Biochemist: The target is the hydrogen peroxide-inducible genes activator from Rosistilla.

Target sequence: MELDQLRNFLRVAEFGNFTRAADAIGLSQPALSRSIARLEEELGQPVFERQPRLIALTDAGHILHDRARQILALVDDVHREITDDGETGTIRLAGIPTIVPYFLPPLLREFGQACPEATVRVQEDTTEVLLKQLADGETDLAILARPLEAKHLEFEDLFEEELLLVMSPQHPLRDQSEIHLDDLDAMPFVLLGEAHCLTRNIVQFCQQKSMQPVSVERTSQLASVQELVTLGHGISLIPAMARALDASDRRIYRSLAGNQPTRQIVMAWNPYRFQSKLVLRFQECLRSFVQNHPPAAEQRED

Starting minibinder: EIIRKTVTPEEFDELFKDYDVIAVRPFEKNGEKYIAYTFRSKENPDKIIIVDANKSQFKSFLAIFIKHYIQHMNQY

This is the structural model for those sequences.
Amino acid sequence: MELDQLRNFLRVAEFGNFTRAADAIGLSQPALSRSIARLEEELGQPVFERQPRLIALTDAGHILHDRARQILALVDDVHREITDDGETGTIRLAGIPTIVPYFLPPLLREFGQACPEATVRVQEDTTEVLLKQLADGETDLAILARPLEAKHLEFEDLFEEELLLVMSPQHPLRDQSEIHLDDLDAMPFVLLGEAHCLTRNIVQFCQQKSMQPVSVERTSQLASVQELVTLGHGISLIPAMARALDASDRRIYRSLAGNQPTRQIVMAWNPYRFQSKLVLRFQECLRSFVQNHPPAAEQRED
Amino acid sequence: EIIRKTVTPEEFDELFKDYDVIAVRPFEKNGEKYIAYTFRSKENPDKIIIVDANKSQFKSFLAIFIKHYIQHMNQY
Repeated sequence: MELDQLRNFLRVAEFGNFTRAADAIGLSQPALSRSIARLEEELGQPVFERQPRLIALTDAGHILHDRARQILALVDDVHREITDDGETGTIRLAGIPTIVPYFLPPLLREFGQACPEATVRVQEDTTEVLLKQLADGETDLAILARPLEAKHLEFEDLFEEELLLVMSPQHPLRDQSEIHLDDLDAMPFVLLGEAHCLTRNIVQFCQQKSMQPVSVERTSQLASVQELVTLGHGISLIPAMARALDASDRRIYRSLAGNQPTRQIVMAWNPYRFQSKLVLRFQECLRSFVQNHPPAAEQRED
Repeated sequence: EIIRKTVTPEEFDELFKDYDVIAVRPFEKNGEKYIAYTFRSKENPDKIIIVDANKSQFKSFLAIFIKHYIQHMNQY
């Protein structure tokens, strides 16, 4: 089994067409077809079903597709490990939108001071997408929230974050010394999903030296929830870290008494992939950052 | 397609498997208070279920809703 056979297989799967895949690789179509045929002969079964106008993976092809991506990623890791100087290069960092705009900017500032020659690329997406990117080696490190279920990934707890009740300054509960979950019944609730569905974009920080602000659209999504609460459309629960960027007196934030809703924030990585010295340094910076900036939730003294 | 119904707490919890809540709104009918939970199917956005919670269900349905809302938020 040759690495080029695996690369050829993945290209055919990507394009769904032998001629286009061959063109992309720089091979003739007969040469590509022979490469796939030799691979199938060695495996003892076909990896593609050939149908009119469509090429699809067999069951064996699906297994090979996942494993071939992992094998080729490990080959690339050899080159990265040999050239790893611990000071330059790119860290592919990701997180969910309710964490990234609030948690990452001060963290990236600290990291940029410690490692000024490193580049951090930041991607935002859903947990499902990010778990797949970690497994496939397309992302080096992700900041996520439990519950999480993924084979072959490592998760390290960072901190527990309170979800705060947010309400308008004129809300009937504003002066109540303790607010319990049961006090929220029969109240309209502003949903984060509605604000998020209006726009979606991926924002990346391209350079450490010019630390770019987080996308306005991500801030606007939670800001839209906060604004709708101000306008009297309802109450909501939002992460405590989002409060830190709210300089407005137009909303009141309260901890719920009793069983406070929380989420567990974690970092996640693929332990079966090469972890560059920069990624390991970032993980240590992140651990130190969490220790030095413990999550704060303002609670009533009562 | 819009279906309006009442459900048990167990049925309410099961709806979150295949549906997303898109609105939570209180209302009154004949002097009685209710909370309407509007669900939209994840597979078919045109399929809507409205679940009316009566007063005896307010606390149990709120607890179930908050649990799932937090799980949903953790995806984002």

Structural biologist: All structures and outcomes here are computed predictions, untested by experiment.

Biochemist: How does V24F/K59Y/Y69I in the binder compare with the start?

Structural biologist: It comes out behind in the prediction. It changes strand 2 and helix 2 together, and neither version docks reliably, so contacts cannot explain the result. The start remains the baseline.

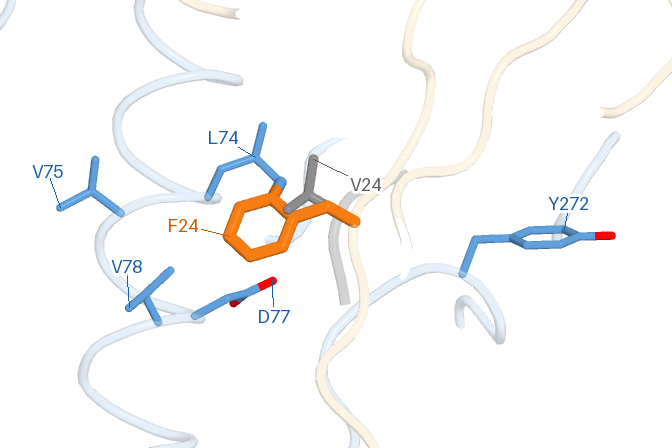
V24F near target L74, V78 and Y272, with the old binder overlaid on the new pose (old side chain gray, new orange, target residues blue). The close-ups each come from a single predicted structure, whose polar contacts are dashed; the description keeps to bonds found in a majority of the models.

Biochemist: What about N74Q, in helix 2?

Structural biologist: Predicted binding is about the same. The amide side chain grows by one carbon, but the binder's placement stays uncertain. The baseline keeps N74.

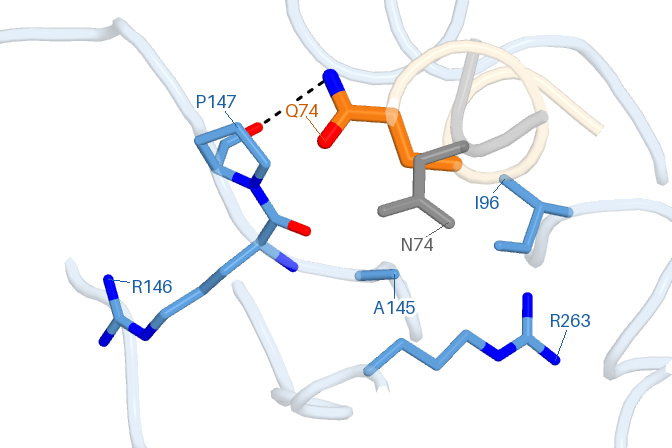
N74Q, with target R146, P147 and R263.

Biochemist: And A63R, on the same helix?

Structural biologist: That substitution is computed to be favorable. The binder now has a credible pose, with R63 forming a salt bridge to target D182. Arginine supplies reach and positive charge that alanine lacks, which probably helps locate the helix. This becomes the baseline.

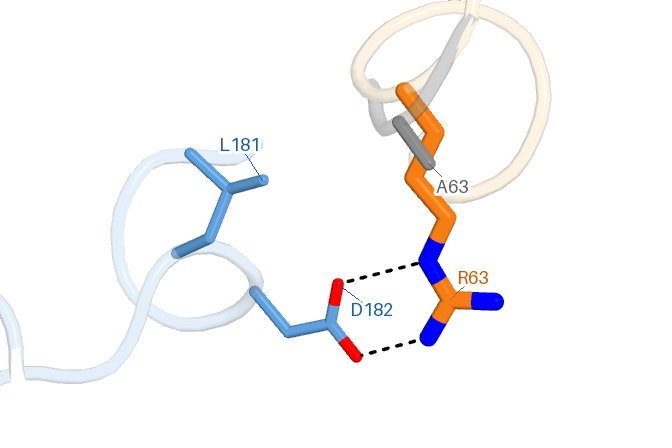
A63R, with target L181 and D182.

Biochemist: What does R4F do in strand 1?

Structural biologist: Predicted binding is weaker. Binder R4 only grazes target F205, and although phenylalanine might seem a natural partner for that ring, the pose becomes unreliable. So slight a contact does not explain the loss. R4 stays.

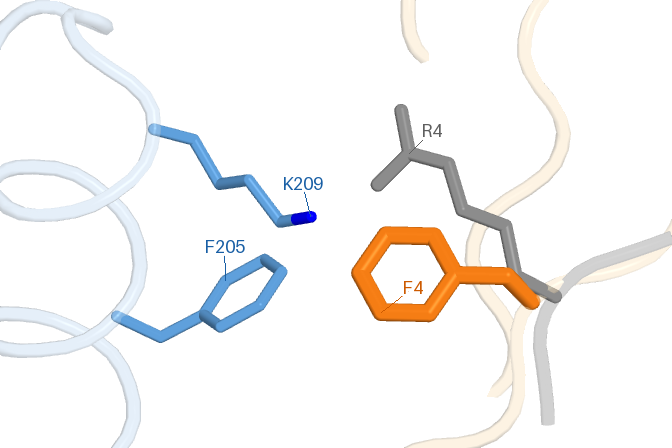
R4F, with target F205 and K209.

Biochemist: How does R40Q/L62F/Y76N fare?

Structural biologist: It comes out far ahead in the prediction and becomes the baseline. In strand 3, R40 hardly reaches target C197 and T199, whereas Q40 rests against target H196 and hydrogen-bonds to the C197 backbone. In helix 2, F62 keeps leucine's contacts with target L184 and D185 and adds L181 and F189, plausibly filling a hydrophobic patch more fully. At the terminus, N76 gives up tyrosine's contact with target T126 but retains the backbone bonds to T98.

Elsewhere, binder I2 meets target I202 and binder D20 bonds to target H196, while binder Y69 and N74 lose hydrogen bonds. Since the substitutions arrive together, none can take the credit alone.

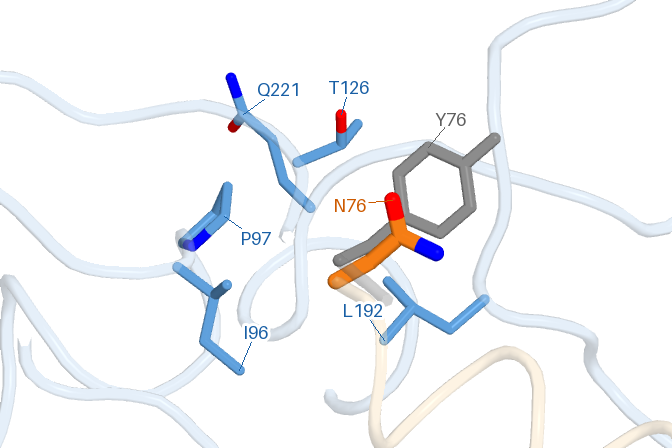
Y76N, with target I96, P97 and T126.

Biochemist: What happens with V24M?

Structural biologist: Predicted binding is much weaker, so V24 stays. This strand 2 valine lies against target F189, and their backbones share a hydrogen bond. Methionine only brushes that region, and binder D20 and V21 lose their bonds to target H196 and R218. The longer side chain probably keeps the strand from seating closely.

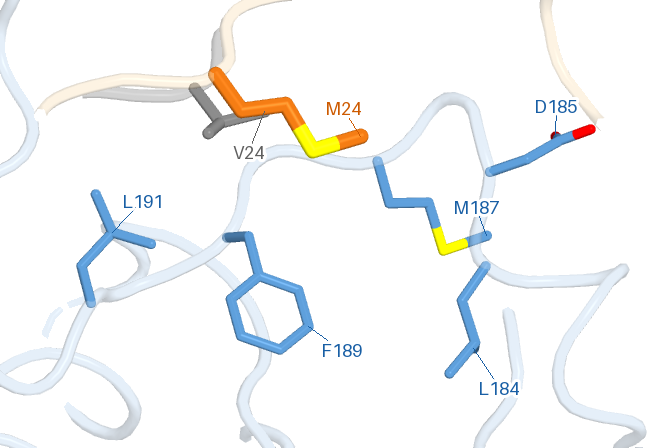
V24M, with target L184, M187 and F189.

Biochemist: And I48K, in strand 4?

Structural biologist: It is computed to be unfavorable and is not kept. Binder I48 sits against target I202, while lysine finds no lasting partner. Binder I2 also loses target I202 and F205, although binder Y69 gains contacts. A charge seems poorly suited to this nonpolar helix face.

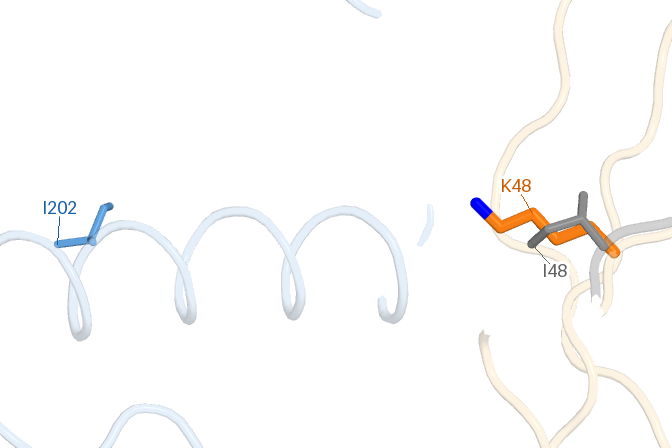
I48K, with target I202.

Biochemist: How about N74W?

Structural biologist: This design falls behind in the prediction. Binder N74 bonds to the backbone of target R146 and touches R263. Tryptophan reaches a broad, mostly hydrophobic area including target L163, L222 and L237, but the pose shifts, and binder I2 and D20 lose interactions. Accommodating the ring apparently costs more elsewhere than it gains locally, so N74 remains.

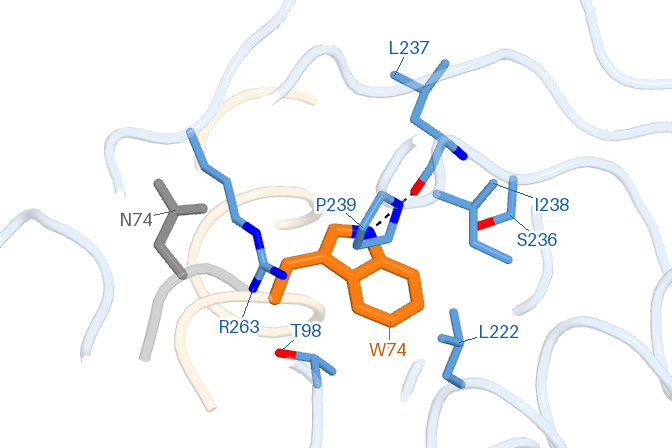
N74W, with target T98, L222, L237 and R263.

Biochemist: What does I48A give?

Structural biologist: Weaker predicted binding, so the baseline keeps isoleucine. Alanine still contacts target I202, but binder D20 and I22 lose their hold on target H196. Taken with I48K, this suggests the position needs nonpolar bulk, perhaps to support the neighboring contacts.

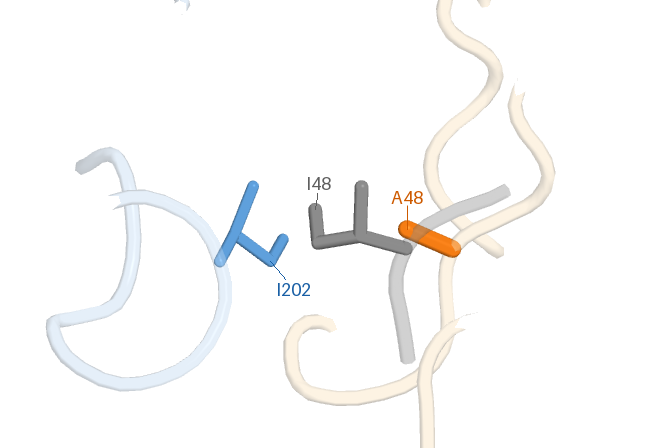
I48A, with target I202.

Biochemist: And V24W?

Structural biologist: It is computed to be strongly unfavorable. Valine's backbone pairing and side-chain contact with target F189 give way to a binder that cannot be placed reliably. As with methionine, excess size is the likely problem. The design containing V24F fits that reading, though it doesn't isolate the position. V24 stays.

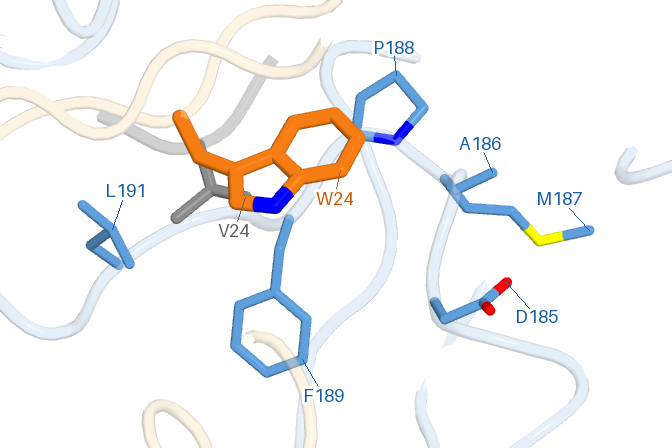
V24W, with target M187, P188 and F189.

Biochemist: What is the effect of Q40R/F58M/R63K?

Structural biologist: It comes out far behind in the prediction and is dropped. Restoring arginine at binder position 40 removes the contacts with target H196 and C197. In helix 2, M58 keeps target A186 but loses phenylalanine's contact with D185. K63, though still positive, scarcely reaches target D182, where arginine makes a salt bridge. Any of these losses could contribute.

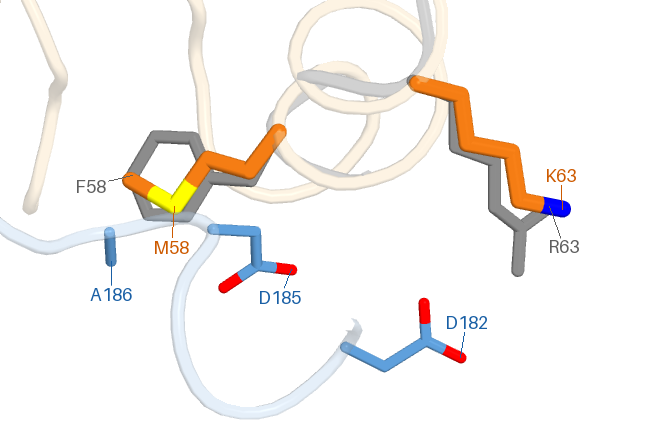
F58M and R63K, with target D182, D185 and A186.

Biochemist: And E1D/R25G/F65L?

Structural biologist: Predicted binding is weaker, leaving the baseline unchanged. In strand 1, D1 loses a marginal contact with target I202. In strand 2, G25 loses arginine's salt bridge to target E217 and its bond to the H233 backbone. In helix 2, L65 merely skims target F189 and L191, which phenylalanine covers. The backbone bonds from binder I22 and V24 also disappear. Glycine may loosen that strand, but its effect can't be separated from the others.

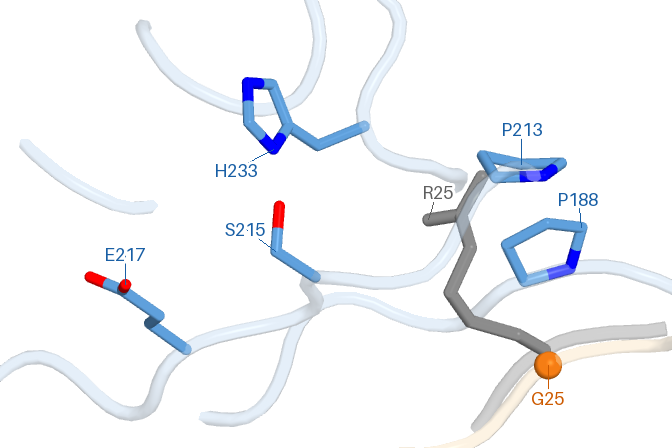
R25G, with target P188, E217 and H233.

Biochemist: What about P26A, in strand 2?

Structural biologist: It comes out ahead in the prediction and is carried forward. Both residues touch target P188, so the differences lie elsewhere: binder K33 gains contact with target A186 and a bond to its backbone, and binder Y69 bonds to the backbone of target L237, while binder F62 loses target F189. Removing proline's backbone constraint may let the sheet settle better.

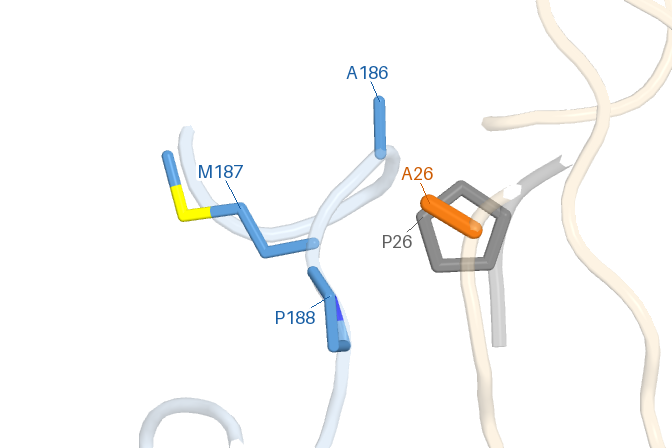
P26A, with target A186, M187 and P188.

Biochemist: How does R63H compare with that baseline?

Structural biologist: Predicted binding is much weaker, so R63 stays. The salt bridge to target D182 becomes a hydrogen bond, and binder D20 and V21 lose their bonds to target H196 and R218. Histidine is shorter and mostly neutral, which probably makes it a poorer anchor.

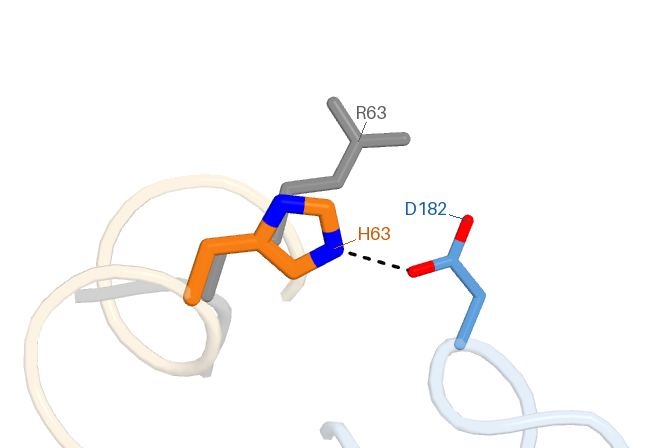
R63H, with target D182.

Biochemist: Which design is best overall?

Structural biologist: The one carrying P26A/R40Q/L62F/A63R/Y76N. It comes out far ahead of the start in the prediction, with a confidently modelled interface.

Its sequence: EIIRKTVTPEEFDELFKDYDVIAVRAFEKNGEKYIAYTFQSKENPDKIIIVDANKSQFKSFFRIFIKHYIQHMNQN

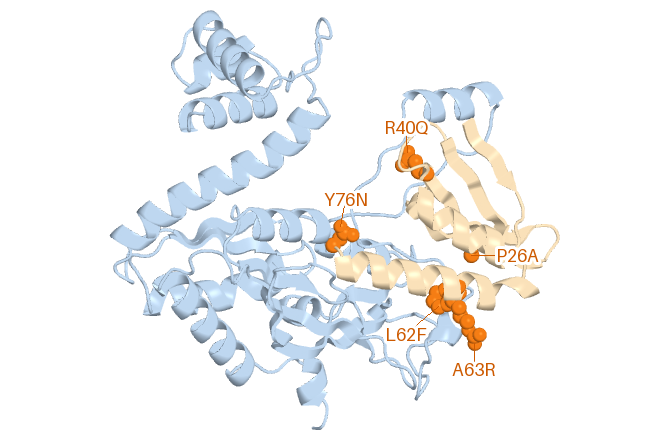
The whole final complex, with the target pale blue, the binder pale orange and side chains that differ from the start as orange spheres.

Biochemist: So what does this target want from a binder?

Structural biologist: The predictions favor a closely seated strand 2, with binder I22 and V24 pairing with the backbones of target E217 and F189. They also favor a hydrophobic face on helix 2, where binder F62, F65, I66 and Y69 cover the patch around target L181, F189 and L191.

Single substitutions give the clearest preferences in the binder: compact valine at 24, alanine over proline at 26, bulky nonpolar isoleucine at 48 against target I202, and arginine at 63 for target D182. Glutamine at 40 and phenylalanine at 58, 62 and 65 look useful, but are supported only by combined changes.

The predictions argue against larger side chains at 24, lysine or alanine at 48, histidine at 63, phenylalanine at 4 and tryptophan at 74, where extra local contact comes with losses elsewhere in the interface.